# Editing a nanobody against a TetR family regulator

Our target is a TetR family transcriptional regulator from Bacillales: MPKIVDHEKQKQLVAEAAWRIIRRDGLERVSVRYVAEEAGLSPGSLRHYFNSQSELLEYSMSLVSDRVKNRALQHADDSLLTGITSLTEELLPLDDERRAEMEVWFAFTAKAMSDQILKPLSQQVYREMRGMFTIMIKSLIEYEIAKPDIDPELEAKRLHAMVDGLAIHGISQPEDFTSEQMRAIVLHHLQSLLKDGINIE

Our starting binder is a nanobody of 116 residues: QLQLVESGGGLVQAGGSLRLSCTASGSSNYMGWFRQGPGKEREFVAVIDVETGKTYYVDSVKGRFTISRDNAKNTLYLQMNSLKSEDTAVYYCAAGEAIFLRWAYWGKGTRVTVSS

A model of the two together, with the target as the first chain:
């Protein structure tokens, strides 16, 4: 039979190879040649899908976003407080898979500051994350679980900034920001938003 | 109050196909199918973003199941092909405002049994 190439499967294989290079050697080592070698493909085959480091990184970040959304769907049946905690933890480097995803996100975010090709996706990712945290805070208010005086827009910004900061520290300072400590910081923060007598655990 | 009514469940042999339908009294930002197998927690199966048409699938059904929607009839479908005994479950239609928080609207479910 003739060989049938699934383009989306090949793009995923290439993106995962790029992820391994980012984790092992850094973003500067991501090239058509190195990624092709890592993926077991010829450089010509890889150029059929991606012509630049920026295109590879853009697709890699879109794949991270899809993976996070798929895991988030596993929490759709959770209670409000459990769901908020679990979804926040999906964005932290708490295991090898989430660490790899957060390393791609960090490399992507840093590159997008100076790369016009990446800027639209970077802005979209930022808006989606802010929207998620906004819905979380507004839900606590709507269910009368949150303290009465909190500012929903401000608290959504604060939670967004805290989670991004934890992800960066968890990647770069893992001995100081262990998985247990990152979880504890999230719980401590969320608990501070709740009415007296309501406990997140 | 969004109402969701599933239909199309039944007994089917392994390798067979079945199509589930869900009629909705309104719309929501996300609609999807979840399932609960015997002694298991409920898990997502397939979800569609109503505005963009983007679809999401649990890994175990990718390539075998297809979610689709008929806007005119306000009906959600799940085409299930190459069914396996592991697909035996009660299948629920659900709707929610956000992909990542507790979904507010659930049907009563339709039973699918896959025999070997």
């Amino acid at each position: 039979m003739p060989k049938i190439v699934d383009h989306e499967k090949q793009k995923q294989l290439v993106a995962e190879a790029a992820w391994r290079i980012i984790r092992r050697d850094g973003l500067e080592r991501v090239s058509v040649r190195y990624v092709a070698e890592e993926a077991g493909l010829s450089p010509g085959s890889l150029r059929h899908y991606f012509n630049s480091q920026s295109e590879l990184l853009e697709y890699s970040m879109s794949l991270v976003s899809d993976r996070v959304k798929n895991r988030a769907l596993q929490h759709a049946d959770d209670s409000l407080l459990t769901g908020i905690t679990s979804l926040t933890e999906e964005l932290l480097p708490l295991d090898d898979e989430r660490r790899a995803e957060m390393e791609v996100w960090f490399a992507f975010t840093a590159k997008a500051m100076s790369d016009q090709i990446l800027k639209p996706l970077s802005q979209q990712v930022y808006r989606e994350m802010r929207g998620m945290f906004t819905i979380m805070i507004k839900s606590l208010i709507e269910y009368e679980i949150a303290k009465p005086d909190i500012d929903p827009e401000l608290e959504a910004k604060r939670l967004h900034a805290m989670v991004d900061g934890l992800a960066i520290h968890g990647i770069s300072q893992p001995e100081d920001f262990t998985s247990e400590q990152m979880r504890a910081i999230v719980l401590h923060h969320l608990q501070s938003l709740l009415k007296d007598g309501i406990n997140i655990e | 109050q969004l109402q969701l009514v599933e239909s199309g469940g039944g007994l089917v042999q392994a390798g067979g196909s079945l199509r589930l339908s869900c009629t909705a009294s309104g719309s929501s930002n996300y609609m999807g199918w979840f399932r609960q197998g015997p002694g298991k927690e409920r898990e997502f199966v397939a979800v569609i973003d109503v505005e963009t048409g983007k679809t999401y699938y649990v890994d175990s059904v990718k390539g075998r199941f297809t979610i689709s929607r008929d806007n005119a009839k306000n009906t959600l479908y799940l085409q299930m092909n190459s069914l396996k005994s592991e697909d035996t479950a009660v299948y629920y239609c659900a709707a929610g405002e956000a992909i990542f928080l507790r979904w507010a609207y659930w049907g009563k479910g339709t039973r699918v049994t896959v025999s070997s």

The site is mostly helical. It takes in the target's stretch from Asp66 to Ala76, the loop carrying Asp77 and Asp78, and hydrophobic side chains such as Leu87, Met132 and Ile135. The nanobody meets it with framework residues and its third binding loop, CDR3. We number residues sequentially along each chain, without an antibody scheme.

Every structure, gain and loss we discuss is a computational estimate, and none is measured. Each candidate is built from, and compared with, the best design so far, which we call the parent sequence. Edits are always in the binder.

## Tyr56 to Ser, Ile99 to Trp, Trp103 to Val

For binding to the target, this trio is predicted to be severely detrimental. In the parent sequence, Tyr56 rests on target Lys69 and Leu73, Ile99 also touches Leu73, and Trp103 meets target Ala76 through packing and a backbone hydrogen bond. The candidate cannot be placed reliably. Removing two aromatic rings and adding one elsewhere may spoil the fit, but we cannot apportion the blame.

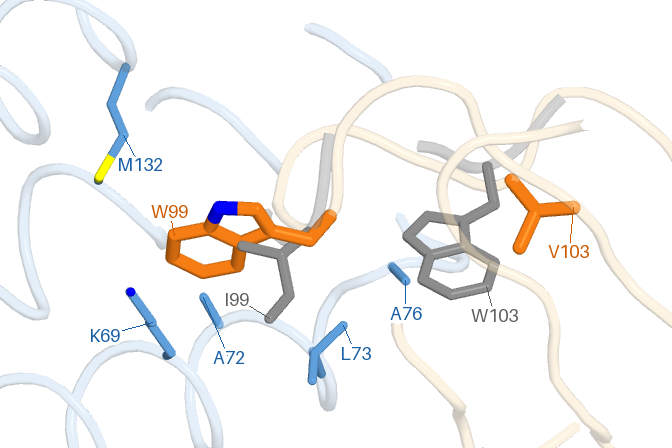
Ile99 to Trp and Trp103 to Val near target Leu73 and Ala76, with old side chains gray, new ones orange and target residues blue. Here and below, any dashes link polar atoms that lie close in one sampled model; the text goes by what most predictions agree on, which may be fewer bonds.

## Leu101 to Ser

Let's talk about Leu101 to Ser. It helps predicted binding greatly. The leucine lies against target Ile135, whereas the serine only grazes Ala76, Leu87 and Ile135. Its neighbors adjust: binder Phe100 trades target Leu87 for Met129, and binder Trp103 picks up target Leu73. Plausibly, a smaller residue lets those rings settle better. This candidate becomes the parent sequence.

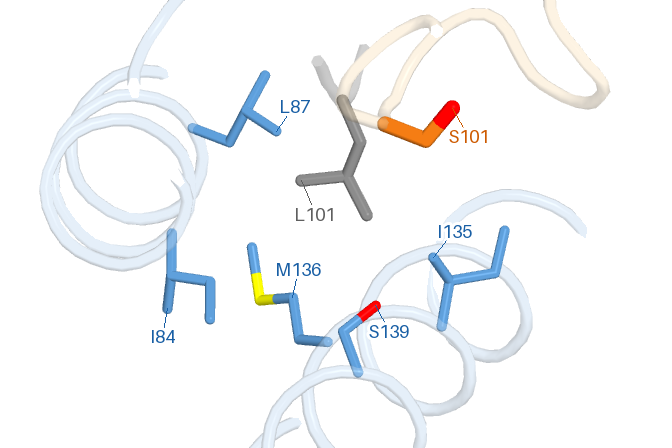
Leu101 to Ser, with target Leu87, Ile135 and Met136.

## Ala98 to Asn, Phe100 to Tyr, Arg102 to Val

According to the prediction, these edits make the binder better at holding the target. Asn98 sits against target Ile135, which alanine hardly reaches. Tyr100 keeps the ring's contacts with target Lys69, Ala72, Met129 and Met132, though not Val68. Val102 simply leans on target Asp78, giving up arginine's packing on Leu80 and its hydrogen bonds to the target's Asp78 backbone and Tyr143. No single edit can take the credit, and all three join Ser101 in the parent sequence.

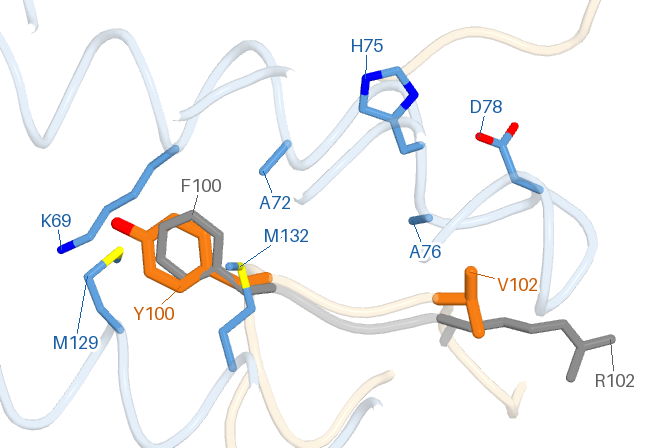
Phe100 to Tyr and Arg102 to Val, with target Lys69, Asp78, Met129 and Met132.

## Tyr56 to Asp, Ile99 to Ala, Tyr100 to Arg

This change seems to hurt badly in the prediction. Binder Tyr56 and Ile99 both cover target Lys69 and Leu73, while Tyr100 reaches the target's two methionines. With the edits, no dependable complex emerges. Putting charges in place of both rings and trimming the isoleucine probably leaves too little nonpolar surface to match the site.

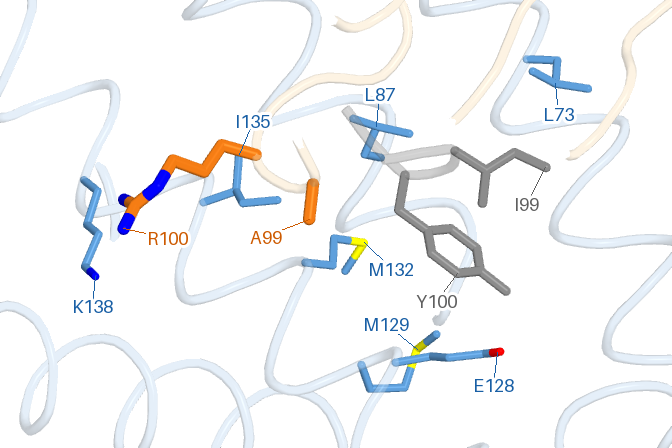
Tyr100 to Arg and Ile99 to Ala, overlaid on the parent sequence's pose beside target Leu73, Met129 and Met132.

## Val47 to Ile, Asn98 to Asp, Ile99 to Pro

For modelled binding, this combination is strongly detrimental. In the parent sequence, Val47 and Ile99 share target Leu73, and Asn98 touches target Ile135. The candidate's placement is too uncertain to give new contacts. Extra bulk, a charge beside a hydrophobic residue and a constrained loop backbone are all possible causes.

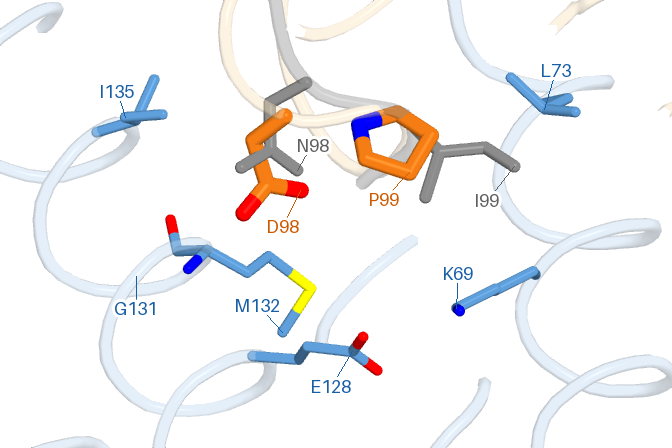
Asn98 to Asp and Ile99 to Pro, with target Lys69, Leu73 and Ile135.

## Ser101 to Tyr

Let's turn to Ser101 to Tyr. It hurts predicted binding severely. Where serine scarcely touches anything, tyrosine packs against target Leu80, Gly83, Ile84, Leu87, Ile135 and Met136, and hydrogen bonds to the Leu80 backbone. That sounds attractive, but two backbone hydrogen bonds disappear: binder Phe44 to target Gln74, and binder Trp103 to target Ala76. Filling this space appears to cost the binder its seating elsewhere.

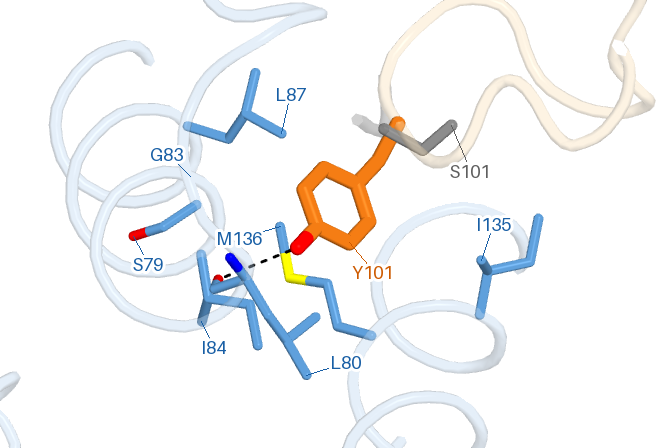
Ser101 to Tyr, with target Leu80, Ile84, Leu87 and Ile135.

## Ser101 to Phe, Val102 to Pro, Ala104 to Pro

According to the prediction, these edits leave the binder worse at holding the target. Phe101 reaches target Leu80, Ile135, Met136 and Ser139. Pro102 keeps valine's contact with target Asp78 and adds Gly83, while position 104 has no consistent partner before or after. Binder Phe44 again loses its hydrogen bond to target Gln74, which may outweigh the added packing, though we cannot separate the ring's effect from the prolines'.

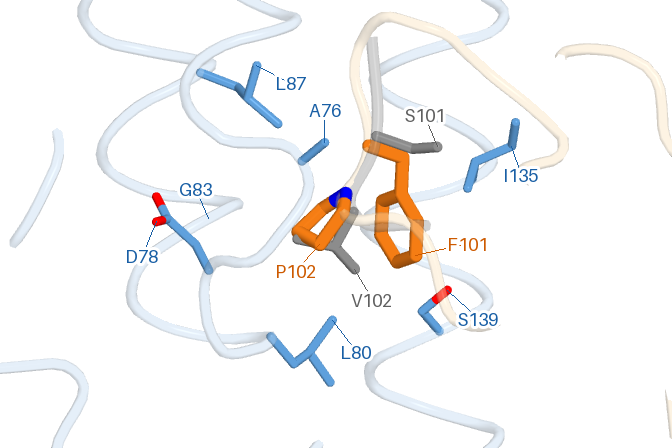
Val102 to Pro and Ser101 to Phe, with target Asp78, Leu80 and Ile135.

## Tyr56 to Ser

For binding to the target, Tyr56 to Ser alone is computed to be highly detrimental. The tyrosine lies across target Lys69 and Leu73, and without it there is no convincing bound arrangement. Serine retains a hydroxyl, so the likely loss is the ring, which can cover both the leucine and the lysine's hydrocarbon stem. This edit could suffice to explain our first candidate, without clearing the other two edits there.

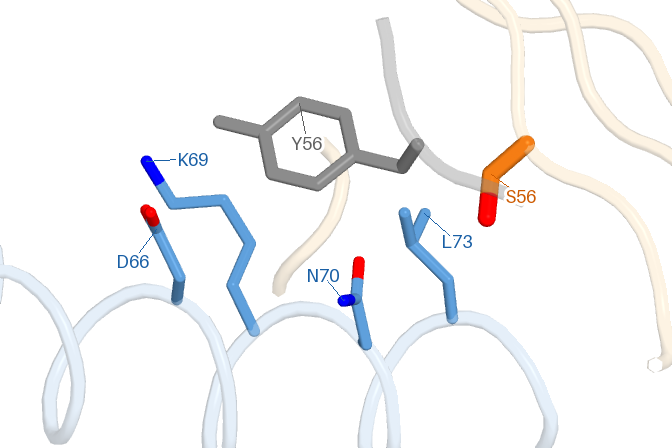
Tyr56 to Ser, with target Asp66, Lys69, Asn70 and Leu73.

## Ile99 to Pro, Ser101 to Ile, Val102 to Gly

Let's take these three together. They hurt predicted binding a great deal. Pro99 keeps target Lys69 but lets go of Leu73, and Gly102 gives up target Asp78. Ile101 gains packing on target Leu87, Met132 and Ile135. New hydrogen bonds form elsewhere, including binder Tyr56 to target Asp66, yet those to target Gln74 and Ala76 vanish. The new contacts apparently do not repay the losses.

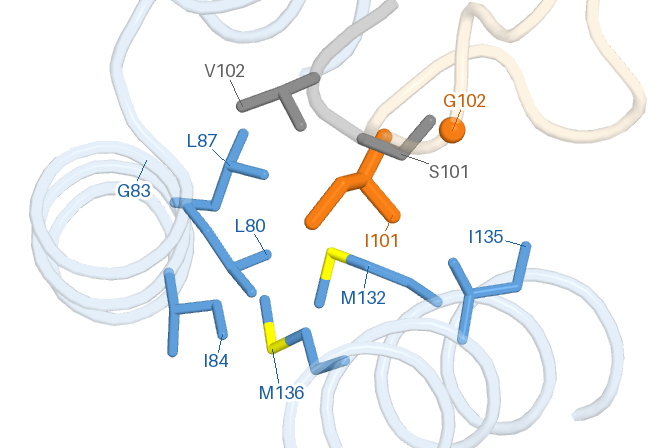
Ser101 to Ile and Val102 to Gly, with target Leu87, Met132 and Ile135.

## Ser101 to Pro

Now let's talk about Ser101 to Pro. It sharply reduces predicted binding. Proline exchanges serine's faint contacts for packing on target Met136, and the binder shifts on the site. Binder Arg42 loses its salt bridge to target Asp77, and binder Phe44 its hydrogen bond to target Gln74. Proline's restricted backbone may reshape the loop enough to disturb the framework's contacts.

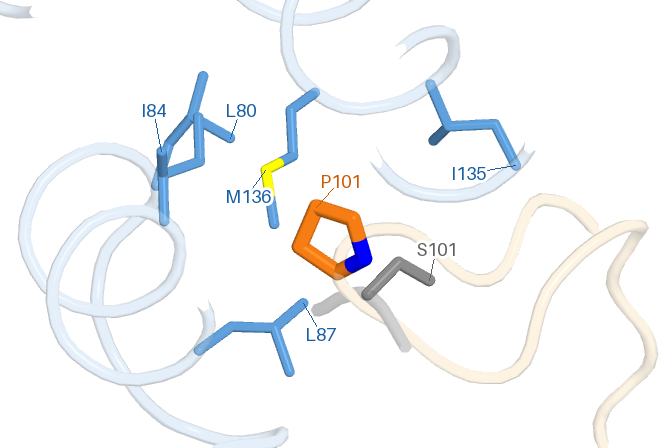
Ser101 to Pro, with target Leu87, Ile135 and Met136.

## Asn98 to Gly

The Asn98 to Gly change seems to do serious harm to modelled binding. Asparagine rests on target Ile135, and with glycine the binder finds no trustworthy position. One lost contact hardly explains so large an effect. Glycine may also loosen the loop that presents binder Ile99 and Tyr100.

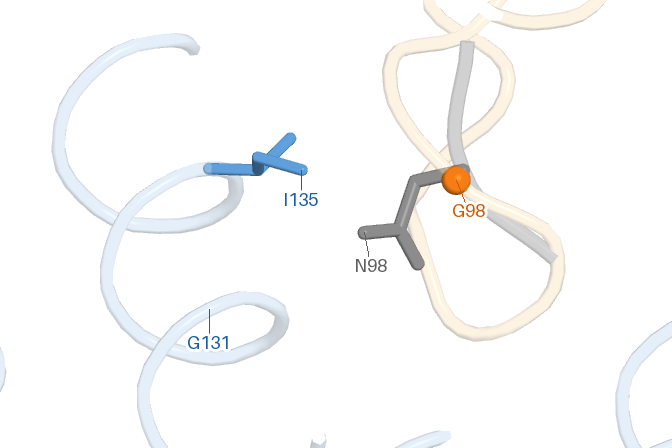
Asn98 to Gly, with target Gly131 and Ile135.

## Lys54 to Val, Ile99 to Ser, Ser101 to Thr

This set of edits seems to hurt predicted binding heavily. It removes the charge that pairs binder Lys54 with target Asp66, strips Ile99's hydrophobic cover from target Lys69 and Leu73, and adds a methyl group at position 101. No reliable complex is predicted, so we cannot tell which matters most.

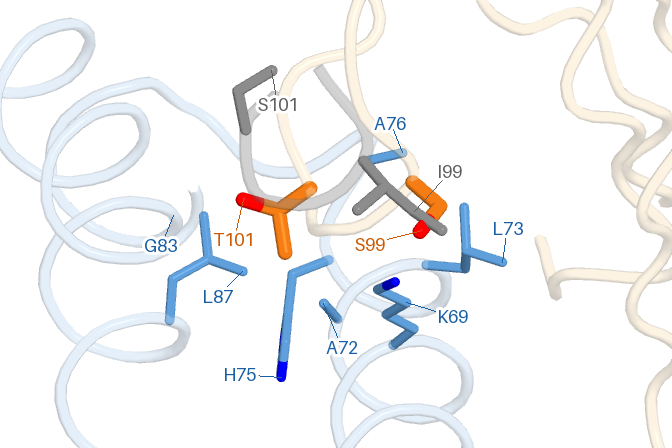
Ser101 to Thr and Ile99 to Ser, overlaid on the parent sequence's pose beside target Lys69, Leu73 and Leu87.

## Asn98 to Asp, Tyr100 to Asn, Ser101 to Asp

For binding to the target, these edits are expected to be very detrimental. The ring that meets target Met129 and Met132 goes, two negative charges arrive near target Ile135 and Leu87, and the candidate has no clear docking position. Burying carboxylates against nonpolar side chains is costly, which may compound the loss of the ring.

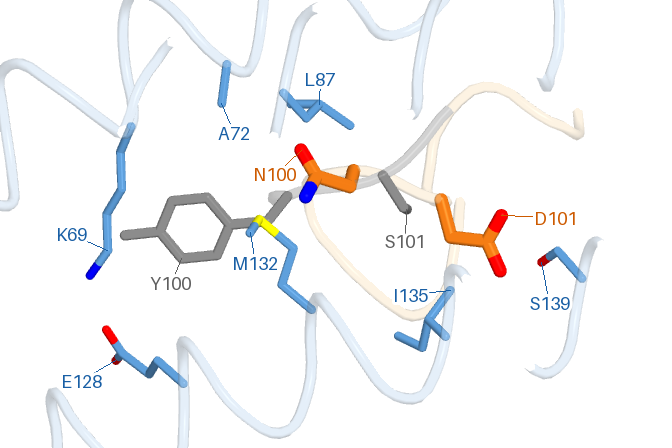
Tyr100 to Asn and Ser101 to Asp, overlaid on the parent sequence's pose beside target Leu87, Met132 and Ile135.

## Asn98 to Ile, Val102 to Ala, Trp103 to Val

Let's consider this trio. It hurts computed binding badly. In the parent sequence, Asn98 touches target Ile135, Val102 touches target Asp78, and Trp103 spans target Leu73 and Ala76. The edited binder cannot be positioned with confidence. Valine could in principle keep tryptophan's backbone hydrogen bond to Ala76, but the large ring may be what holds that backbone in place. The other edits may contribute too.

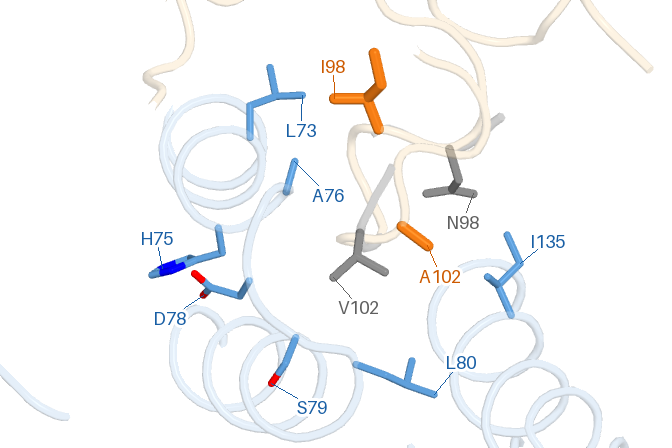
Val102 to Ala and Asn98 to Ile, with target Ala76, Asp78 and Ile135.

## Tyr100 to Val

According to the prediction, Tyr100 to Val makes the binder much worse at holding the target. Valine still touches target Lys69, Ala72 and Met132, but contacts Leu87 in place of Met129, and binder Phe44 loses its hydrogen bond to target Gln74. Hydrophobicity alone seems insufficient here, and the reach of an aromatic ring probably matters.

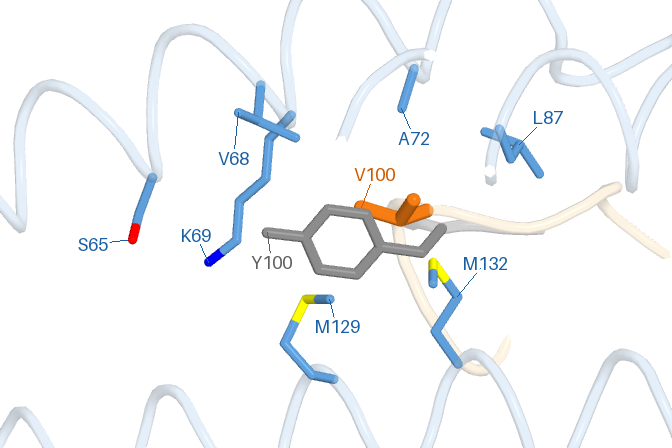
Tyr100 to Val, with target Lys69, Ala72, Leu87, Met129 and Met132.

## What this target wants

The best design carries Ala98 to Asn, Phe100 to Tyr, Leu101 to Ser and Arg102 to Val. It is predicted to bind far better than the start, and its interface is modelled with confidence.

Here is its sequence: QLQLVESGGGLVQAGGSLRLSCTASGSSNYMGWFRQGPGKEREFVAVIDVETGKTYYVDSVKGRFTISRDNAKNTLYLQMNSLKSEDTAVYYCAAGENIYSVWAYWGKGTRVTVSS

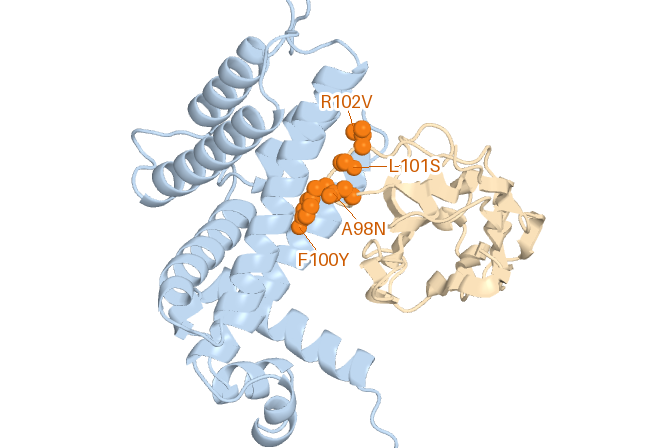
The whole final complex, with the target pale blue, the binder pale orange and the side chains that differ from the start as orange spheres.

The predictions favor broad nonpolar cover of target Lys69, Leu73 and Ala76, supplied by binder Phe34, Phe44, Val47, Tyr56, Ile99, Trp103 and Trp106, with an aromatic ring at binder position 100 reaching target Met129 and Met132. Single edits support the rings at 56 and 100, and asparagine over glycine at 98. The evidence for binder Ile99, Val102 and Trp103 comes only from combined edits.

Around that core, the favored design keeps salt bridges from binder Arg42 and Lys54 to target Asp77 and Asp66 respectively, along with backbone hydrogen bonds to target Gln74 and Ala76. At binder position 101, the predictions prefer serine, the smallest residue tried. They argue against bulk or proline there and, less directly, against new charges at positions 98 to 101. Extra local contacts are a poor bargain in these models when they cost the binder its hydrogen bonds along the target's helix.